The chemical problem at this site on bacterial acyl carrier protein is to cover a surface where nonpolar side chains lie among polar groups, charges and exposed backbone. A binder has to bury the nonpolar groups while leaving the others with water or a suitable partner. The starting design is an 82-residue minibinder.

Target: MEEIYERLETIFRDVFDDDSLLVTSELTARDVEGWDSMMNVQLMLSVERAFNVHFSASQIASLGKVGDLAALIKRMT

Starting design: SSEIKKEAERYLKQLQKLAESIDDSSEENKEMKAYILSLIKILEKLKDDPDALRIVIKQVQAFELAGGNPAALGLANPAANQ

A model of the two together, with the target as the first chain:
């Protein structure tokens, strides 16, 4: 889990162009300026590429916070 | 590939038709229409990026699985959490 969060933090900082961004399990879209639907597409694409996974529609629909994303990644890798 | 682009075009047409049919007199319908319009905009903007289109199509499918209720989506509808 710790390695997953470190890799997610690198991805988030790159996607949102914010080297000070901290990624925790409680992080949501309302906590990050610029996290709109378009940016969510770019974020999910970057995550799929980094972890070599492909999320289903039902999995994407289930993600409320970054903790959910990290748990999904752990289960798939 | 041309297959994912064709699929994206089908979803685009379906979403356009759906947006036209929504009576936005209620707050629920206004939110639904706004989300549909955002998906249309995203599909149009990413039409030449097949990898990104795969994700957008999944977000459209997630919207359908939620019964057309964007308030039931989490990260896939970030605007609902503002």
């Amino acid at each position: 889990m710790e390695e997953i969060y470190e890799r997610l933090e690198t991805i988030f900082r790159d996607v949102f162009d914010d080297d000070s961004l901290l990624v925790t399990s409680e992080l949501t879209a309302r906590d990050v300026e610029g996290w709109d639907s378009m940016m969510n597409v770019q974020l999910m694409l970057s995550v799929e590429r980094a972890f070599n996974v492909h999320f289903s529609a039902s999995q994407i629909a289930s993600l409320g916070k970054v903790g959910d994303l990290a748990a999904l990644i752990k289960r798939m890798t | 590939s041309s297959e994912i682009k064709k699929e994206a075009e089908r979803y685009l047409k379906q979403l356009q038709k759906l947006a036209e049919s929504i009576d936005d007199s209620s707050e629920e319908n206004k939110e639904m229409k706004a989300y549909i319009l955002s998906l249309i905009k995203i599909l149009e903007k990413l039409k030449d990026d097949p990898d990104a289109l795969r994700i957008v199509i999944k977000q459209v499918q997630a919207f359908e699985l939620a019964g057309g209720n964007p308030a039931a989506l989490g990260l896939a509808n970030p605007a609902a959490n503002q």

Binder helix 2 meets the target's Ser37 and Met38, helix 3 lies across target Val41, Met44 and Leu45, and a C-terminal loop reaches target Trp35. Each trial mutates the binder and is compared with the baseline, the best design up to that point. All structures and binding outcomes here come from computational prediction, not from measurement.

## Trial 1: Helix 3 and the loop

V56L/K58Q/A62M/L75F greatly reduces predicted binding. On the binder, Gln58 lacks the charge that paired lysine with target Glu48, and Leu56 only grazes target Val41. Binder Met62 extends to target Ala57 and Ser58 as binder Leu65 loses them, which suggests crowding. Phenylalanine keeps the contacts of binder Leu75.

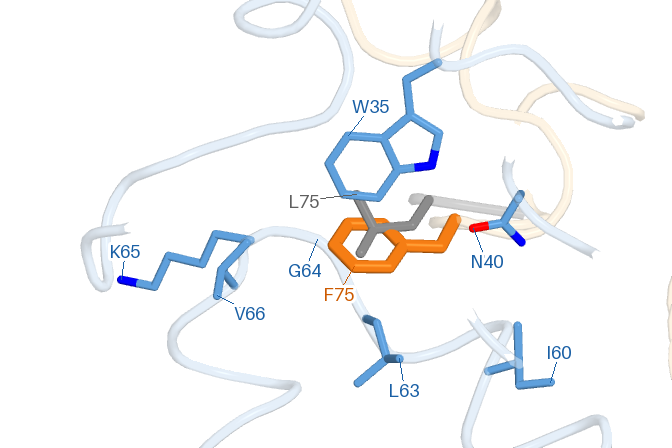
L75F among target Trp35, Leu63, Gly64 and Lys65, with the old side chain gray, the new one orange and target residues blue. Only one of the repeated predictions is pictured each time, with dashes for its possible hydrogen bonds; only those that persist from model to model count as bonds in the text.

## Trial 2: Position 55 and the tail

I55F/P78I/N81H/Q82M comes out behind in the prediction. The ring of binder Phe55 keeps isoleucine's partners and adds target Ile60, but binder Ile78 gives up proline's packing on target Ala29 and Trp35. The loss could originate in either region.

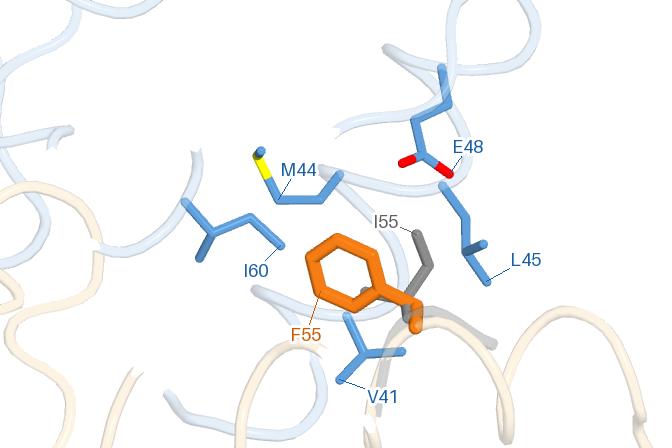
I55F with target Val41, Met44, Leu45, Glu48 and Ile60.

## Trial 3: Positions 46 and 76

With L46F/A76S, predicted binding is essentially unchanged. Binder Phe46 covers target Val41 as well as Met38, while binder Ser76, like alanine, makes only glancing contact. Small losses elsewhere may offset the added coverage, and the starting design remains the baseline.

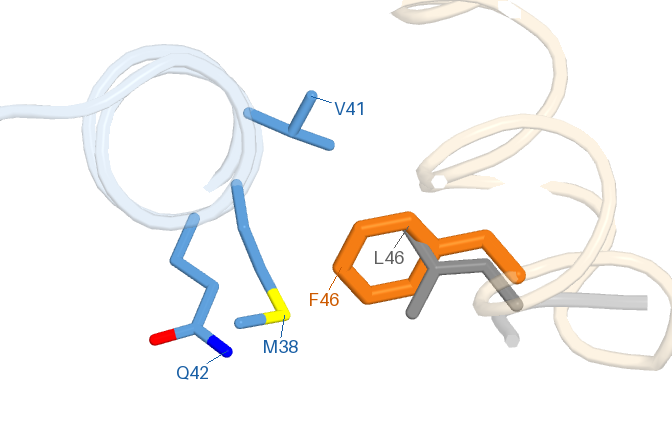
L46F beside target Met38, Val41 and Gln42.

## Trial 4: Positions 42 and 61

I42V/Q61R also leaves predicted binding about level. Valine, one carbon shorter than binder Ile42, still packs against target Ser37 and Met38. Binder Arg61 merely brushes target Ala57, as glutamine does, so the interface changes little.

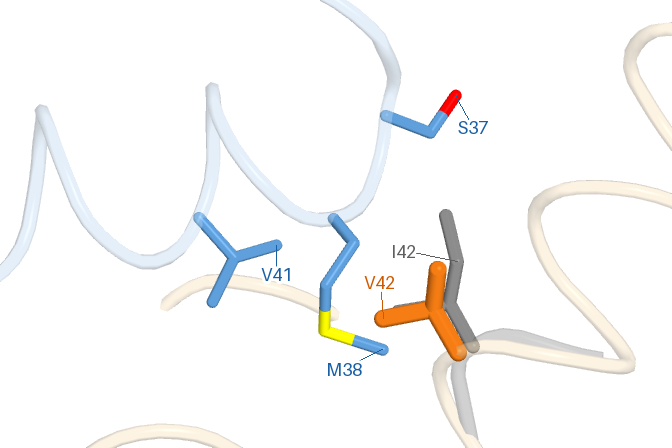
I42V next to target Ser37, Met38 and Val41.

## Trial 5: Position 35 and the loop

Y35V/L75K/P78N/N81D is expected to hurt severely. In the baseline, binder Leu75 sits among target Trp35, Leu63, Gly64 and Lys65, and its backbone hydrogen-bonds to Leu63. Lysine abandons this pocket, plausibly because its charge is costly to bury. Binder Asn78 also loses proline's packing on target Trp35.

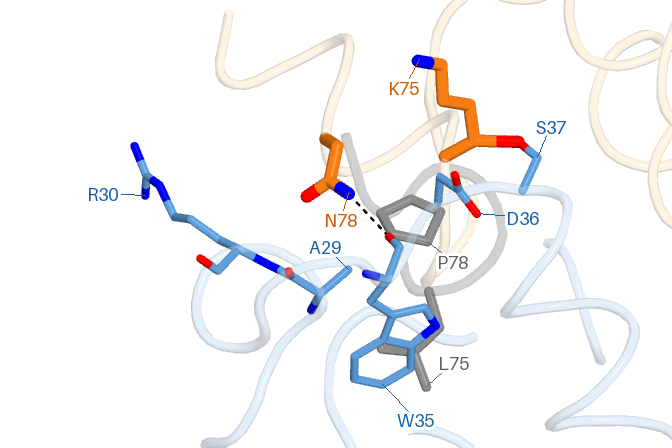
L75K and P78N near target Ala29, Arg30 and Trp35, with the old binder laid onto the new pose.

## Trial 6: Positions 35 and 59

Predicted binding is reduced by Y35K/Q59M. Binder Gln59 hydrogen-bonds to target Asn40, whereas methionine only packs there and on target Ser37 and Val41. Covering an amide without replacing its partner is a likely cost. Binder position 35 stays peripheral.

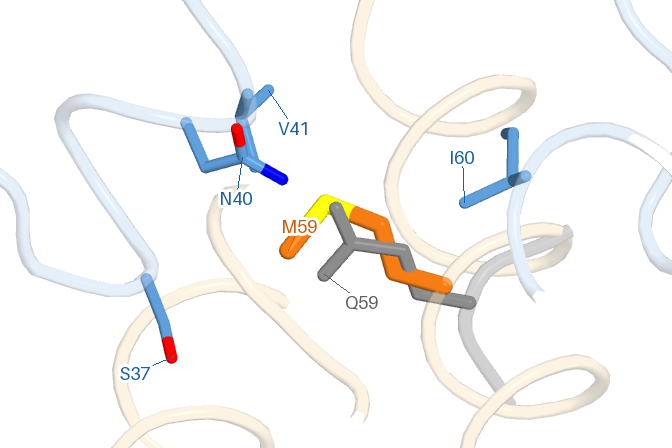
Q59M with target Ser37, Asn40 and Val41.

## Trial 7: Where helices 2 and 3 meet

L46F/D48N/A52L/I55L comes out ahead in the prediction, and all four mutations enter the baseline. Binder Ala52 hardly reaches the target, but leucine packs on Val41, Gln42 and Leu45. Binder Phe46 also meets target Gln42, binder Leu55 keeps target Met44, Leu45 and Glu48, and binder Asn48 makes no stable contact. Broader nonpolar burial may explain the gain, which comes despite binder Lys58 losing its salt bridge to target Glu48.

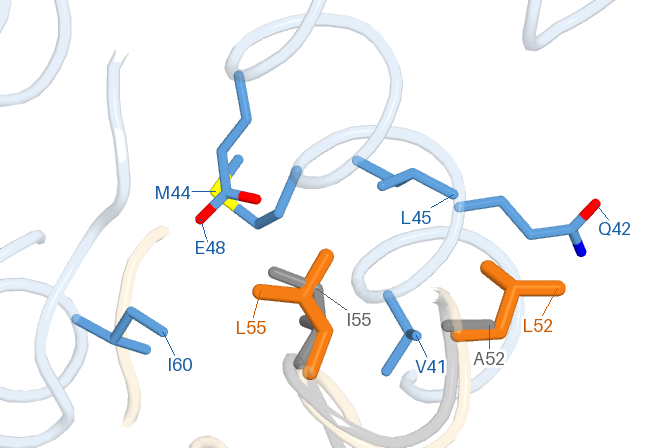
A52L and I55L against target Val41, Gln42, Met44 and Leu45.

## Trial 8: Positions 52 and 74

L52A/G74S falls behind the new baseline in the prediction. Restoring binder Ala52 removes the packing on target Val41, Gln42 and Leu45, while binder Ser74 gains a hydrogen bond to the backbone of target Gly64. The result supports a role for the leucine, although the serine prevents a clean attribution.

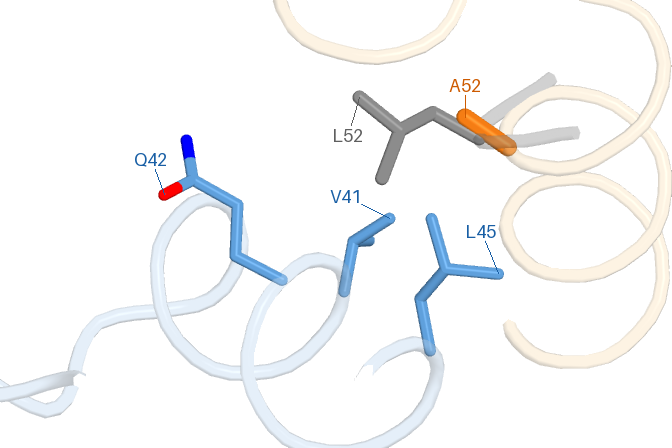
L52A facing target Val41, Gln42 and Leu45.

## Trial 9: Positions 59 and 77

Q59N/N77R sharply reduces predicted binding. In the baseline, binder Gln59 hydrogen-bonds to target Asn40 and the Ser37 backbone. Asparagine offers the same amide on a shorter stem and makes neither bond, suggesting that reach matters. Binder position 77 skims target Ala29 with either side chain.

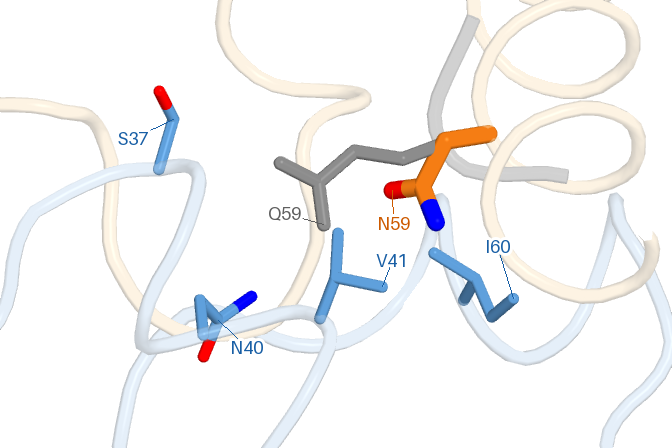
Q59N near target Ser37, Asn40 and Val41.

## Trial 10: Positions 59 and 62

Q59E/A62L is expected to hurt badly, and the complex cannot be modelled with confidence. Unlike binder Gln59, a charged glutamate side chain cannot donate hydrogen bonds, and leucine adds bulk where binder Ala62 meets target Ile60 and Ala61. Either could be responsible, but no reliable contacts are available to decide.

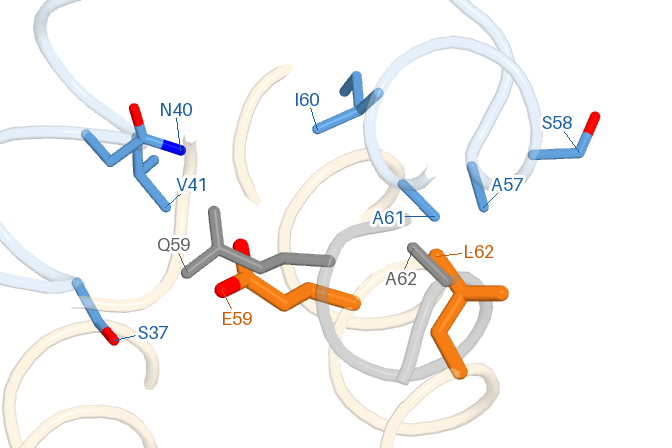
Q59E and A62L with target Ser37, Asn40, Ile60 and Ala61.

## Trial 11: Positions 74 and 75

G74I/L75V lowers predicted binding. Binder Val75 loses leucine's pocket and its backbone bond to target Leu63, while binder Ile74 lands on target Asn40. Two adjacent β-branched residues, one replacing a flexible glycine, may disfavor the loop's original shape.

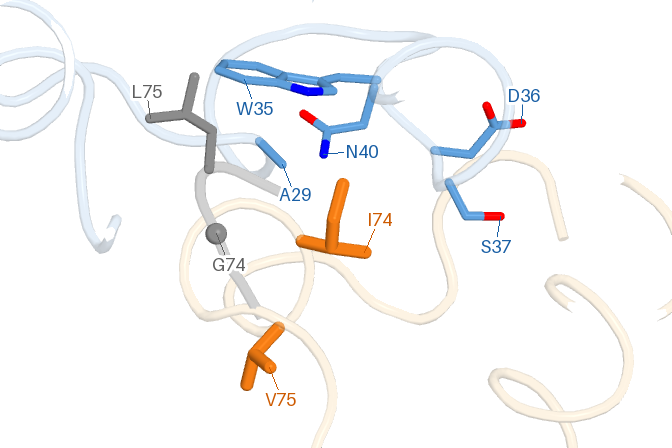
G74I and L75V near target Trp35 and Asn40, with the old binder laid onto the new pose.

## Trial 12: Positions 58 and 77

K58M/N77D comes out far behind in the prediction. Binder Met58 packs on target Ser56, Ala57 and Ile60, more closely than the baseline lysine does, and binder Asp77 remains marginal. These contacts do not explain the decline, though both mutations make the binder more negative.

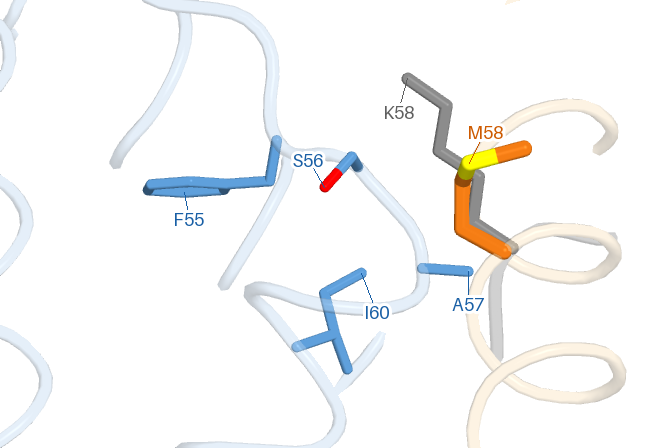
K58M beside target Phe55, Ser56, Ala57 and Ile60.

## Trial 13: Positions 56 and 72

V56A/A72K is expected to help, and both mutations are carried forward. Binder Ala56 gives up most of valine's contact with target Val41, and binder Lys72, like alanine, only brushes target Ala61. Binder Lys41 gains packing on target Met38, perhaps through a small shift of the helices, but the cause of the improvement is unclear.

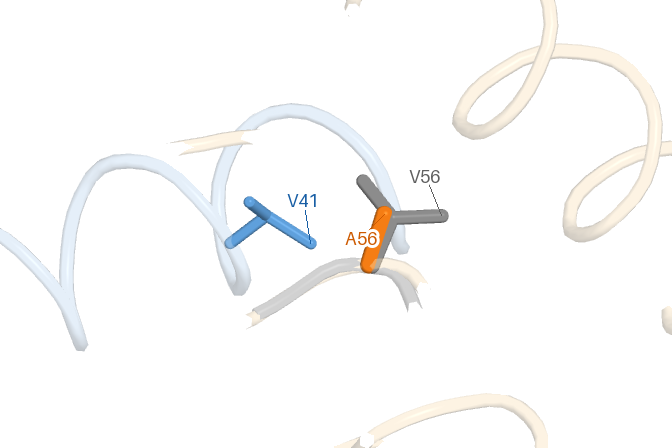
V56A opposite target Val41.

## Trial 14: Positions 35, 52, 75 and 81

Predicted binding is much reduced by Y35N/L52F/L75Q/N81F. Polar binder Gln75 leaves the pocket by target Trp35 and Leu63, and binder Phe81 moves in, also reaching target Val66 and Leu69. Binder Phe52 loses target Val41. Filling the pocket from another position is thus insufficient in this combination.

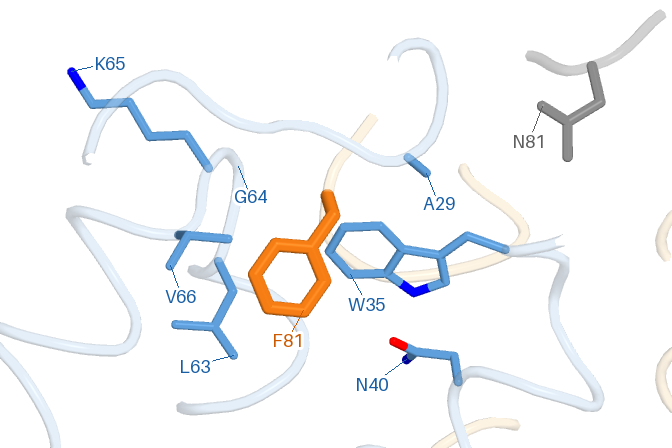
N81F among target Trp35, Leu63, Lys65 and Val66, with the old binder laid onto the new pose.

## Trial 15: Positions 52 and 80

L52W/A80Y is expected to hurt. Binder Trp52 retains leucine's partners, but binder Phe46 loses target Gln42 and binder Asp51 loses its packing on target Leu45, as though the large indole displaces its neighbors. Binder Tyr80 gains a contact with target Arg30.

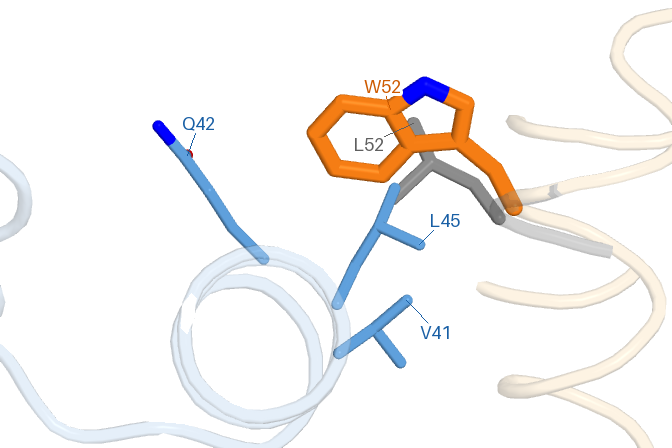
L52W against target Val41, Gln42 and Leu45.

## Trial 16: Positions 55 and 80

L55A/A80F comes out behind in the prediction. Alanine is too short to keep binder Leu55's packing on target Met44, Leu45 and Glu48, which probably leaves a gap. Binder Phe80 reaches target Arg30, and binder Lys58 replaces binder Arg54 as the salt-bridge partner of target Glu48, without rescuing the design.

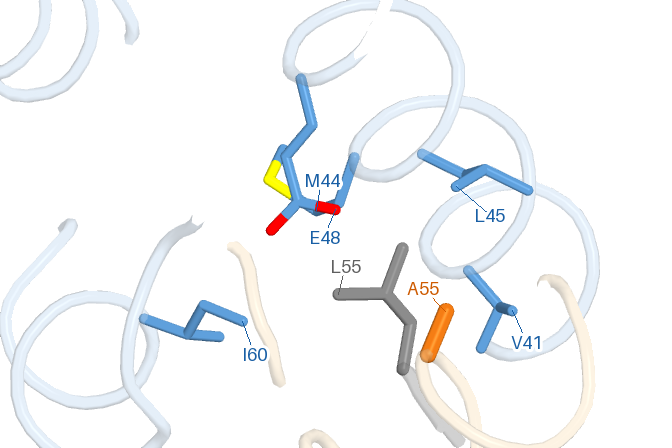
L55A facing target Val41, Met44, Leu45 and Glu48.

## The resulting interface

The best design is that of trial 13, carrying L46F/D48N/A52L/I55L/V56A/A72K. Its interface is modelled with confidence, and its predicted binding is improved over the start.

Final design: SSEIKKEAERYLKQLQKLAESIDDSSEENKEMKAYILSLIKILEKFKNDPDLLRLAIKQVQAFELAGGNPAKLGLANPAANQ

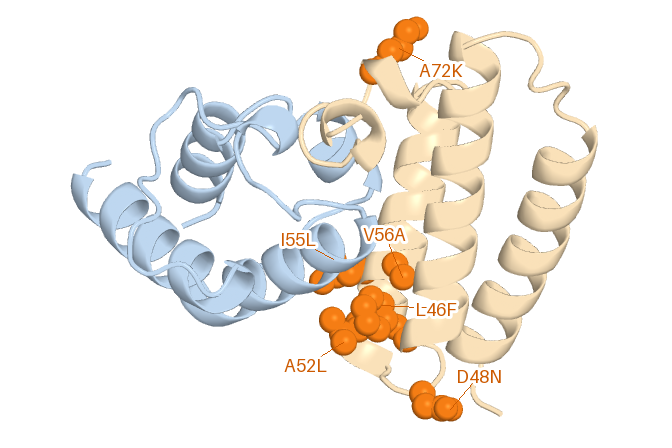
The final complex, with the target pale blue, the binder pale orange and side chains that differ from the start as orange spheres.

Because every trial combines mutations, preferences at single positions are inferences. The predictions favor medium-sized aliphatic side chains over target Val41, Met44 and Leu45, supplied by binder Leu52 and Leu55. Designs with alanine or an aromatic ring substituted at either position fare worse. Target Met38 accepts isoleucine or valine at binder position 42, and leucine or phenylalanine at 46.

Target Ser37 and Asn40 appear to need the length and hydrogen bonding of binder Gln59, while the pocket by target Trp35 and Leu63 is best served by binder Leu75 with its backbone bond intact. At the edge, binder Asp51 and Arg54 pair with target Arg49 and Glu48.

The predictions also favor keeping binder Lys58 and a small residue at 62. They argue against polar side chains at 75, against replacing Gln59, and against trading the central packing for aromatic contacts in the tail.